A lysine in a loop between two strands, next to an exposed methionine, is the landmark of this site. The target is the biotin carboxyl carrier protein of acetyl-CoA carboxylase from Actinomycetota, and in this protein family that lysine carries the biotin. The binder is a helical minibinder of 84 residues.

Target sequence: MSTMNAQLPGVFYRRPSPEQDPFIEEGGTVEPGQLVALIEVMKTFNEVKADRSGTISKFLLNEGDEVEAGQGIVEVDEA

Starting binder: MSEAEKRRRVIEAMKRIIDRYEDLLEELWDAGAEDQEASREFRRFIKRLIRAVMLELGIELSDEQINEILRELMRYISRRFEER

A model of the two together, with the target as the first chain:
């Protein structure tokens, strides 16, 4: 079990728009490079991609939450 | 740890972040060249990153020292993106 941290401060989003499903759900599996979230930096969206393989156990933030660099955003079970 | 070493460590960590996010930062820098509000937001964004790095490294610096680091990083960023 490990925590992925935000690399940039901004506004956290799990989905591309309010009307769309999240990029991935808790319980989903990820591989390095797979898109899991967005961070809006000023007026520019930055893609958050998994840097490890595993299962998403928990998202630590909600849609629209402010995030700081270094803040935990998702817990990943790498087992 | 001396204040000079603290400054050096923070600047080195910041340069690695700037390198990693070069495309994003260039876009934000360019927006600031045309809009004073965007320029102020960019400086605040860089300053937030400086504080995050300080926290990660367990380093405390005065506001004056943080502003000195910000000025040095802004010069670094300027040279990087204006050299094309």
């Amino acid at each position: 079990m490990s925590t992925m941290n935000a690399q940039l401060p901004g506004v956290f989003y799990r989905r591309p728009s309010p009307e769309q499903d999240p990029f991935i759900e808790e319980g989903g599996t990820v591989e390095p490079g797979q898109l899991v979230a967005l961070i809006e930096v000023m007026k520019t969206f930055n893609e958050v991609k998994a840097d490890r393989s595993g299962t998403i156990s928990k998202f630590l933030l909600n849609e629209g939450d402010e995030v700081e660099a270094g803040q935990g955003i998702v817990e990943v079970d790498e087992a | 740890m001396s204040e000079a070493e603290k400054r050096r460590r923070v600047i080195e960590a910041m340069k690695r972040i700037i390198d990693r996010y070069e495309d994003l930062l260039e876009e934000l820098w360019d927006a600031g060249a045309e809009d004073q509000e965007a320029s102020r937001e960019f400086r605040r964004f860089i300053k937030r990153l400086i504080r995050a790095v300080m926290l990660e490294l367990g380093i405390e610096l005065s506001d004056e020292q943080i502003n000195e680091i910000l000025r040095e990083l802004m010069r670094y960023i300027s040279r990087r993106f204006e050299e094309r």

On the target, the landmark pair is Met42 and Lys43, flanked by Val41, Thr44 and Asn46. The site also takes in the stretch from Gln7 to Gly10 and another from Glu66 to Ala69. The binder faces it with its first two helices.

All structures and effects on binding described here come from computation, not experiment. Each round changes the incumbent, the best design so far, and is compared with it.

## Round 1: F42W and L49I

In the binder's second helix, Phe42 grazes the target's Met42, and Leu49 rests on the target's Pro9. The prediction for F42W with L49I is that binding goes down. The variant has no reliably modelled placement, so its contacts cannot be read. Tryptophan adds bulk and isoleucine branches closer to the backbone; either could upset the fit, and neither is carried forward.

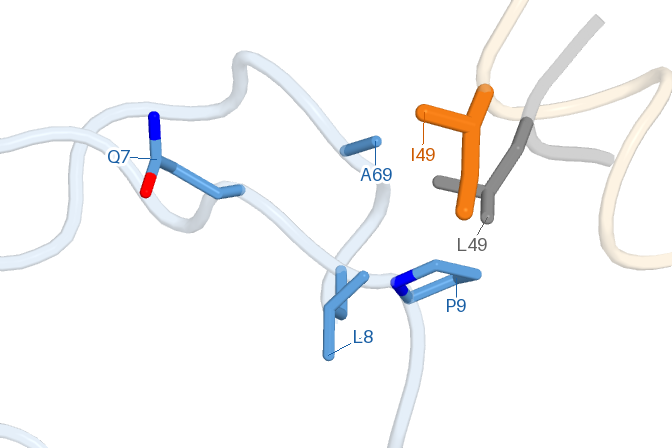
L49I beside the target's Gln7, Leu8, Pro9 and Ala69, with the old side chain in gray, the new one in orange and the target's residues in blue. Throughout, dashed lines are the polar contacts of just the one model drawn; only those that persist from model to model count as bonds in the text.

## Round 2: A4G

Ala4, near the start of the binder's first helix, has no lasting contact with the target. Modelling suggests that with A4G the binder retains its affinity. Glycine makes no contact either, and a methyl group away from the interface seems to matter little. The incumbent stays.

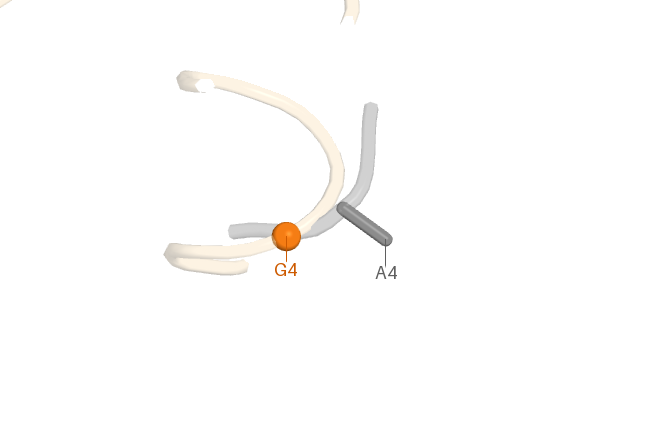
A4G, with no target residue close enough to be drawn.

## Round 3: R20Q

The binder's Arg20, in the first helix, only brushes the target's Gln7. R20Q leaves a binder predicted to be about equally good. Glutamine brushes the same residue, which suggests that this marginal contact does not need a positive charge. Arg20 remains.

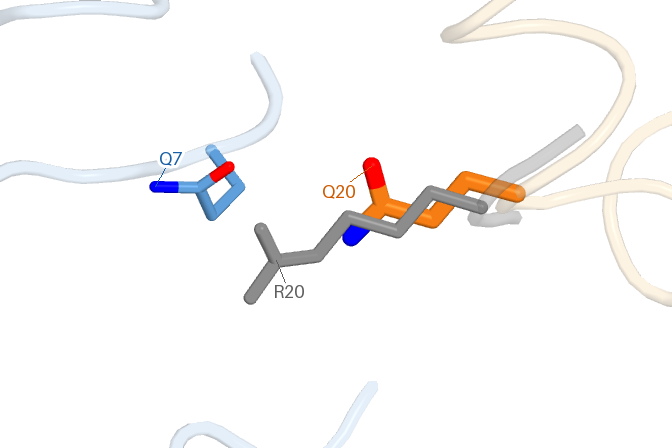
R20Q near the target's Gln7.

## Round 4: Y21F

Tyr21, in the binder's first helix, lies against the target's Gln7 and Leu8. The computed effect of Y21F on binding is favorable. Phenylalanine keeps both partners and lacks only the hydroxyl. That group has no modelled hydrogen bond to the target, so removing it may spare the cost of burying a polar atom near a leucine. The variant becomes the incumbent.

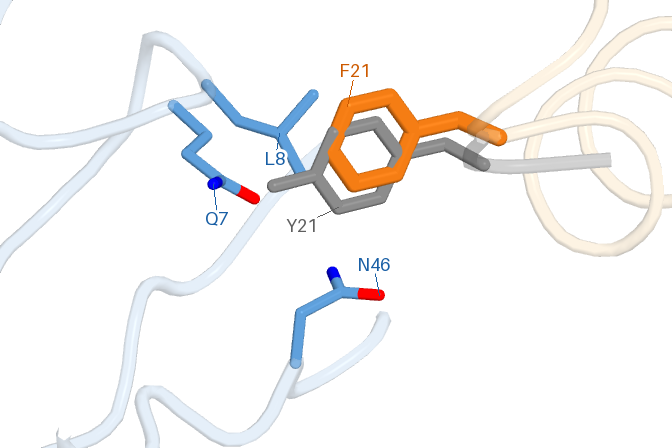
Y21F with the target's Gln7, Leu8 and Asn46.

## Round 5: R43K

The binder's Arg43 sits in the second helix and does not steadily engage the target. For R43K, the forecast is that binding goes up. Lysine keeps the charge and is no more engaged, so the contacts do not explain the gain. The change is carried forward.

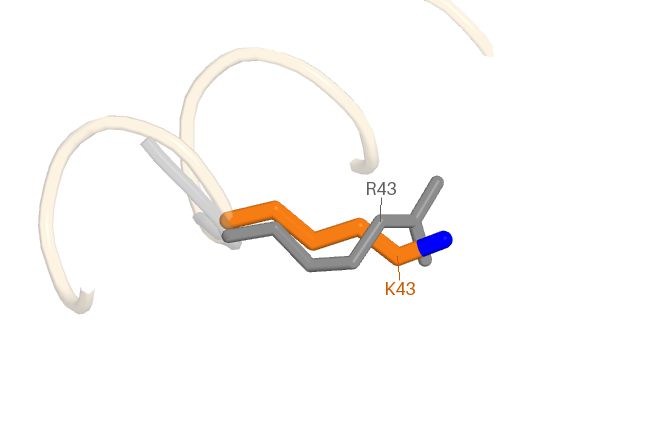
R43K, with no target residue near enough to show.

## Round 6: A31M

Ala31, late in the binder's first helix, makes no regular contact with the target. With A31M, the binder gains affinity in the model. The new methionine reaches the target's Met42. A long, flexible, nonpolar side chain can mould itself to an exposed methionine, and probably covers surface that alanine leaves open. Met31 joins the incumbent.

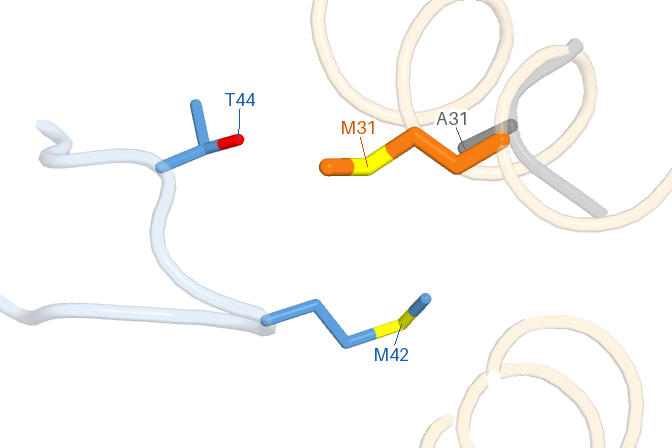
A31M beside the target's Met42 and Thr44.

## Round 7: L24I

In the incumbent, Leu24 of the first helix nestles against the target's Leu8, Thr44 and Asn46. L24I yields what is predicted to be a weaker binder. Isoleucine still meets Leu8 and Asn46 but loses Thr44. The two side chains have the same volume, so shape is the likely cause: isoleucine's earlier branch may fill this space less well, and it is also less suited to a helix. Leu24 stays.

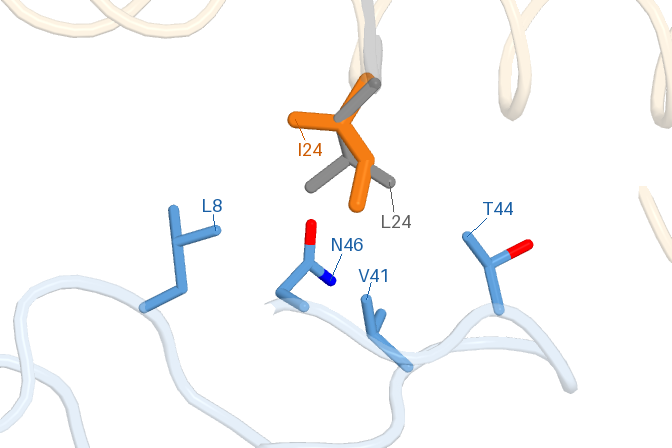
L24I among the target's Leu8, Val41, Thr44 and Asn46.

## Round 8: A38D and I46V

Both positions lie in the binder's second helix, where Ala38 just reaches the target's Met42 and Ile46 has no steady partner on the target. The predicted effect of A38D with I46V is favorable. Asp38 lightly touches the target's Met42 and Lys43, while Val46 stays out of contact. A carboxylate near that lysine could be attractive, but no salt bridge is modelled, and the gain cannot be assigned to either change alone. Both enter the incumbent.

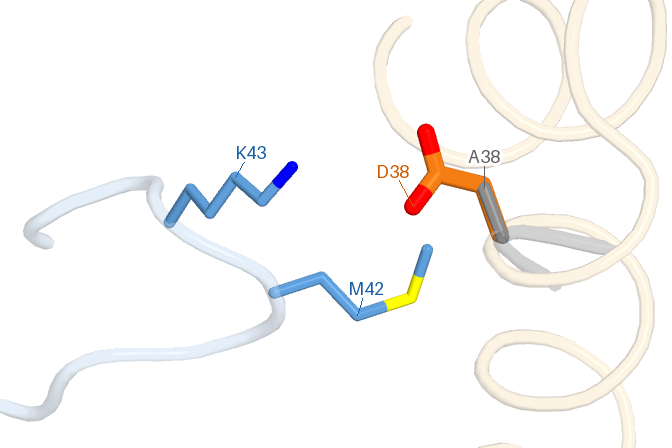
A38D near the target's Met42 and Lys43.

## Round 9: F21L and R48K

The binder's Phe21 lies against the target's Gln7 and Leu8. Arg48, in the binder's second helix, leans on the target's Pro9, forms salt bridges with Glu66 and Glu68, and donates a hydrogen bond to the backbone of Val67. For F21L with R48K, the computed verdict is that binding falls.

Of these target residues, Leu21 keeps only Leu8 and Lys48 only Pro9. The smaller leucine gives up some cover, and lysine gives up the polar network despite keeping the charge. Either loss could contribute, and both changes are dropped.

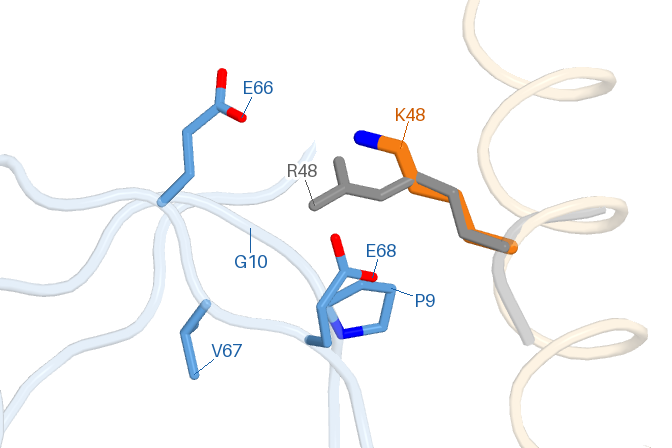
R48K with the target's Pro9, Gly10, Glu66, Val67 and Glu68.

## Round 10: F45Y

Phe45, in the binder's second helix, sits on a nonpolar patch formed by the target's Leu8, Pro9 and Val41. Modelling indicates that with F45Y the binder loses a great deal of affinity.

Tyrosine keeps Pro9 and Val41 and makes a hydrogen bond to the Pro9 backbone, but it loses Leu8. Elsewhere, the binder's Leu24 parts from the target's Leu8 and its Ala52 from Ala69, while its Arg20 gains a hydrogen bond to Gln7 and its Leu28 meets Val41. Accommodating the hydroxyl apparently shifts the whole interface, at a cost the new bonds do not repay. Phe45 is kept.

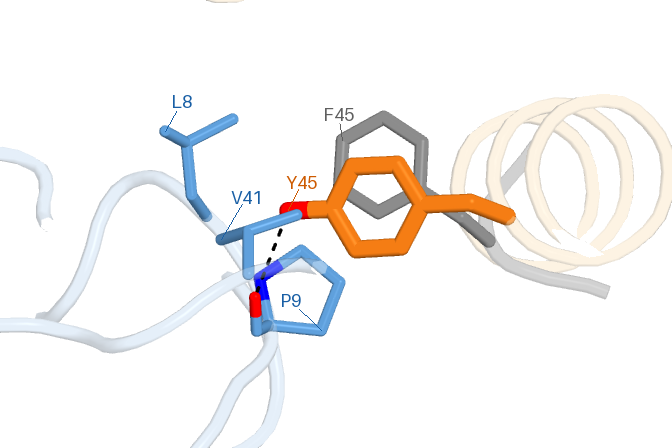
F45Y against the target's Leu8, Pro9 and Val41.

## Round 11: E82A

Glu82, near the end of the binder's third helix, has no persistent contact with the target. E82A leaves the binder about as strong as before, by prediction. Alanine is equally uninvolved. A hydrogen bond appears between the binder's Arg20 and the target's Gln7, without evident benefit, and the incumbent stands.

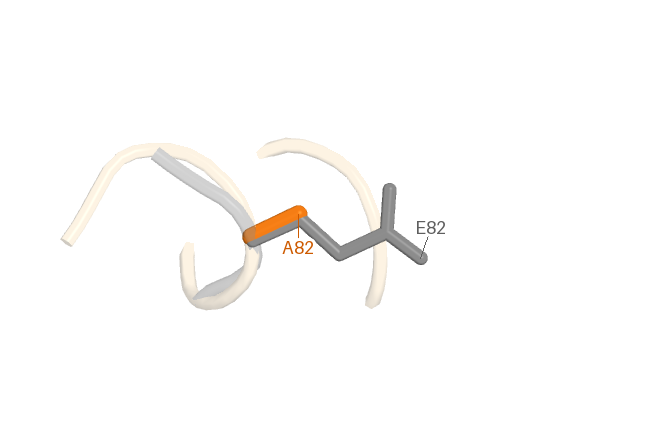
E82A, with no target residue in drawing range.

## Round 12: D63E

The binder's Asp63, also in the third helix, is off the interface. The modelled effect of D63E on binding is essentially nil. Glutamate keeps the charge and finds no partner on the target. The bond from the binder's Arg20 to the target's Gln7 shows up again, so it probably reflects a mobile side chain more than either change. Asp63 remains.

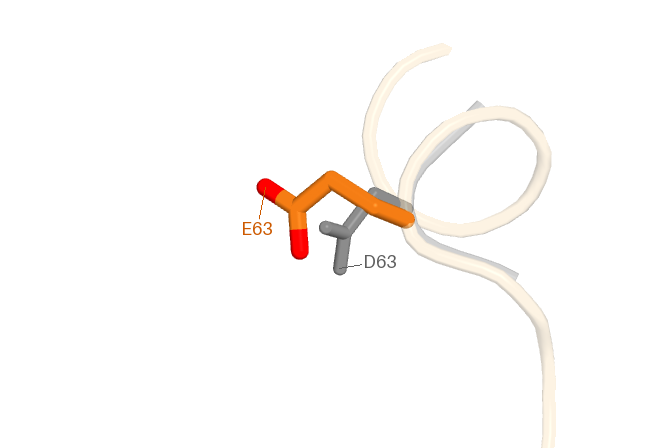
D63E, with no target residue close enough to appear.

## Round 13: W29Y and E41K

Trp29, in the binder's first helix, has no steady target contact, whereas Glu41, in the second, rests against the target's Met42. The call for W29Y with E41K is that predicted binding is flat. Tyr29 stays clear of the target, and Lys41 still meets Met42. Unless the two changes offset each other, this contact seems indifferent to charge, as expected with a nonpolar partner. Neither is adopted.

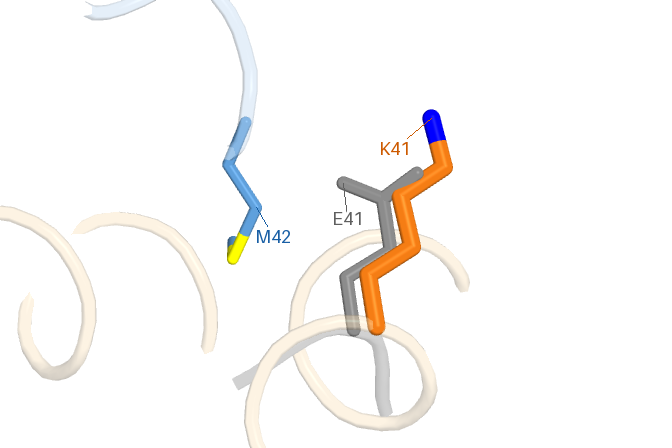
E41K beside the target's Met42.

## Round 14: R20K and R48F

The binder's Arg20 skims the target's Gln7, while Arg48 contacts the target's Pro9, Glu66, Val67 and Glu68. With R20K and R48F together, the modelled affinity drops steeply. No trustworthy arrangement of the complex emerges. R48F is the likelier cause, since phenylalanine can form neither salt bridges nor side-chain hydrogen bonds and position 20 has already tolerated glutamine, but the pair does not prove it. Both arginines stay.

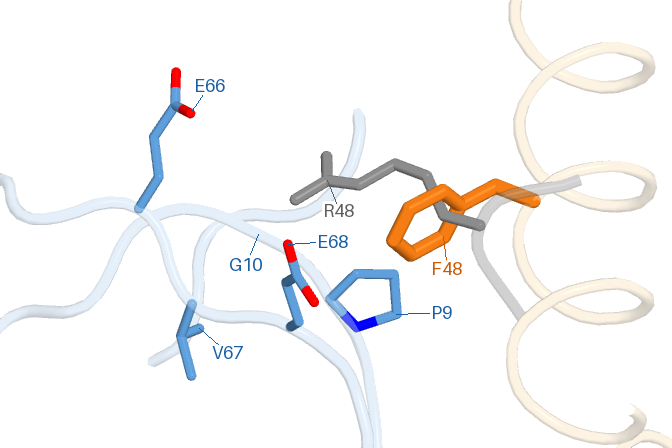
R48F with the target's Pro9, Gly10, Glu66, Val67 and Glu68.

## Round 15: E41A

The binder's Glu41 lies alongside the target's Met42. E41A gives a binder expected to be about equally good. Even alanine maintains the contact. Taken with the lysine variant, this suggests that the part of the residue nearest the backbone does the touching and that its tip matters little. The incumbent keeps Glu41.

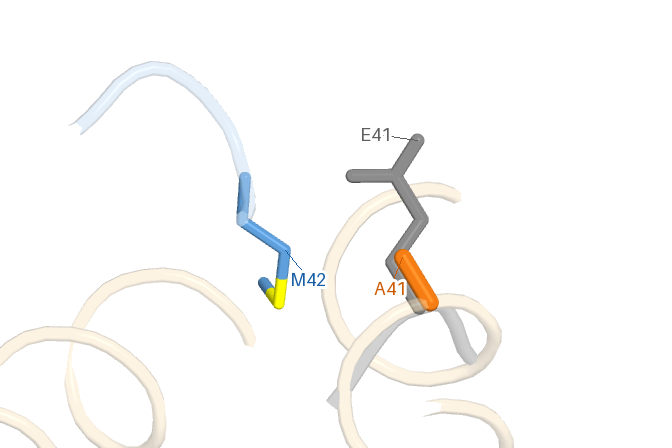
E41A next to the target's Met42.

## Round 16: R20Q

This change returns on the current incumbent, whose Arg20 still only glances off the target's Gln7. The computed effect of R20Q on binding is negligible. Glutamine makes the same faint contact, as in round 3, so the position appears peripheral in both backgrounds. The change is not taken up.

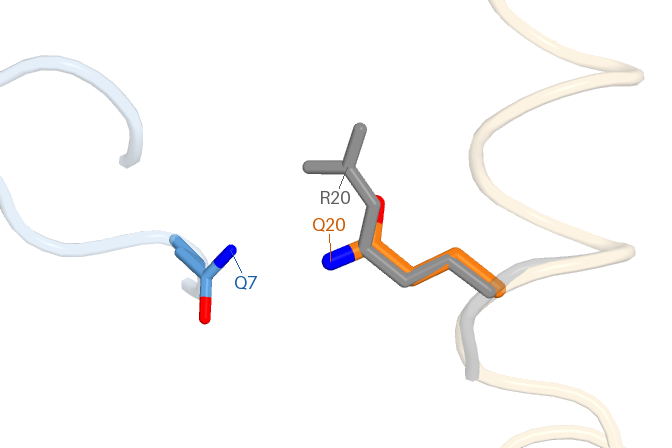
R20Q and the target's Gln7.

## Round 17: R48E

The binder's Arg48 spans the target's Pro9, the Val67 backbone and the carboxylates of Glu66 and Glu68. For R48E, the prediction is that binding goes far down. Glutamate retains only the contact with Pro9. It cannot donate a hydrogen bond to the backbone, and it brings a negative charge toward an acidic patch, probably adding repulsion to the loss of the salt bridges. The incumbent holds.

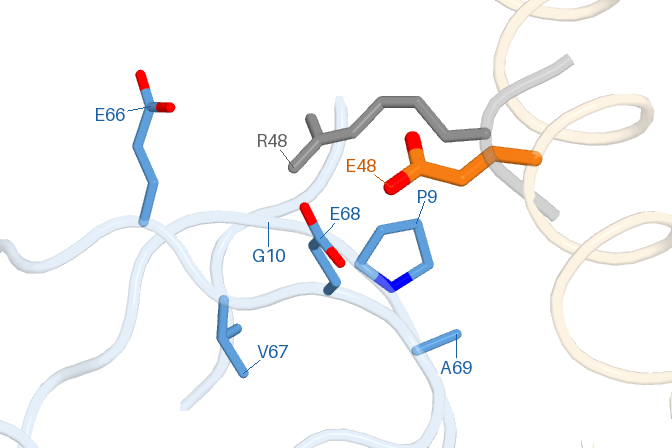
R48E with the target's Pro9, Gly10 and Glu66 through Ala69.

## Round 18: R48Y

This change again replaces the binder's Arg48, with its hold on the target's Pro9 and Glu66 through Glu68. Modelling suggests that with R48Y the binder loses much of its affinity. The complex is too uncertain for contacts to be assigned. A ring might suit a proline and a hydroxyl can donate a hydrogen bond, but a neutral, rigid tyrosine presumably cannot serve the two glutamates. The change is discarded.

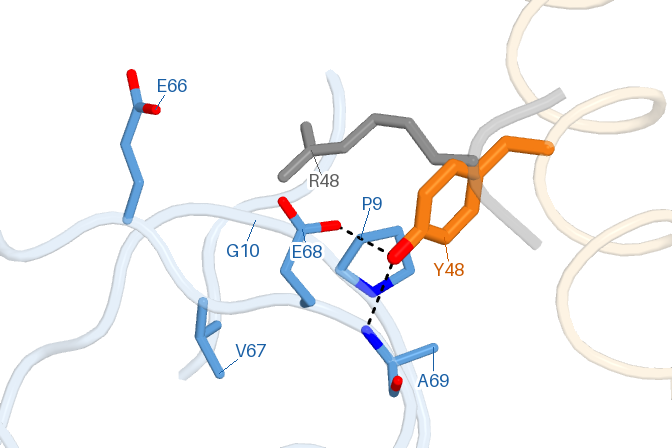
R48Y near the target's Pro9, Gly10 and Glu66 through Ala69.

## Round 19: R48K

Lysine now replaces the binder's Arg48 without the accompanying F21L, at the position that touches the target's Pro9 and bonds to Glu66, Val67 and Glu68. R48K leaves a much weaker binder in the prediction.

Lysine touches Pro9 but makes neither the salt bridges nor the backbone hydrogen bond. Positive charge alone thus seems insufficient: arginine is longer, and its flat guanidinium group can donate hydrogen bonds in several directions at once. This change could account for the loss in round 9, although the contacts do not explain why that pair suffers less. Arg48 stays.

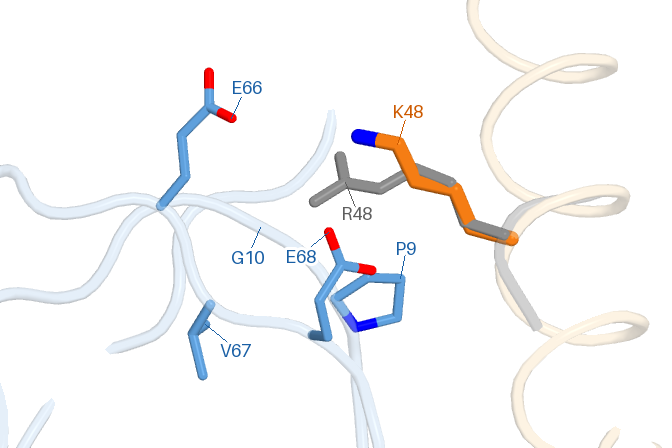
R48K facing the target's Pro9, Gly10, Glu66, Val67 and Glu68.

## The design and its site

The best design is the incumbent from round 8, carrying Y21F, A31M, A38D, R43K and I46V. It is predicted to bind far better than the starting design, and its interface is modelled with confidence.

Final binder: MSEAEKRRRVIEAMKRIIDRFEDLLEELWDMGAEDQEDSREFKRFVKRLIRAVMLELGIELSDEQINEILRELMRYISRRFEER

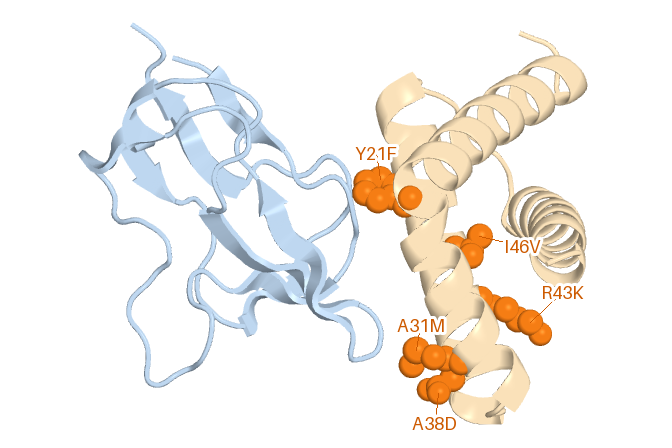
The whole final complex, with the target in pale blue, the binder in pale orange and the side chains that differ from the start as orange spheres.

The predictions favor a mostly nonpolar binding face with a polar anchor. That anchor is arginine at binder position 48, lying over the target's Pro9 and bonding to Glu66, Glu68 and the Val67 backbone. Lysine, glutamate and aromatic replacements are all to be avoided there.

On the nonpolar face, they favor phenylalanine at binder position 45, against the target's Leu8, Pro9 and Val41, and at position 21, against Gln7 and Leu8. Tyrosine does less well at both, especially 45. Binder position 24, by the target's Leu8 and Asn46, prefers leucine to isoleucine. The binder's Glu27, Leu49 and Ala52 add contacts with the target's Thr44, Pro9 and Ala69, respectively, though none is tested alone.

The target's Met42 appears to reward nonpolar cover, which the binder's Met31 supplies alongside Leu28 and Phe42. Binder positions 20 and 41 look tolerant, as do the off-interface positions 4, 63 and 82. The binder's Lys43 and the pair of Asp38 and Val46 are favored for reasons the contacts leave unclear. At the centre of the site, the predictions favor matching side-chain shape closely, since an extra hydroxyl, a moved branch or a different cation can each weaken the computed binding.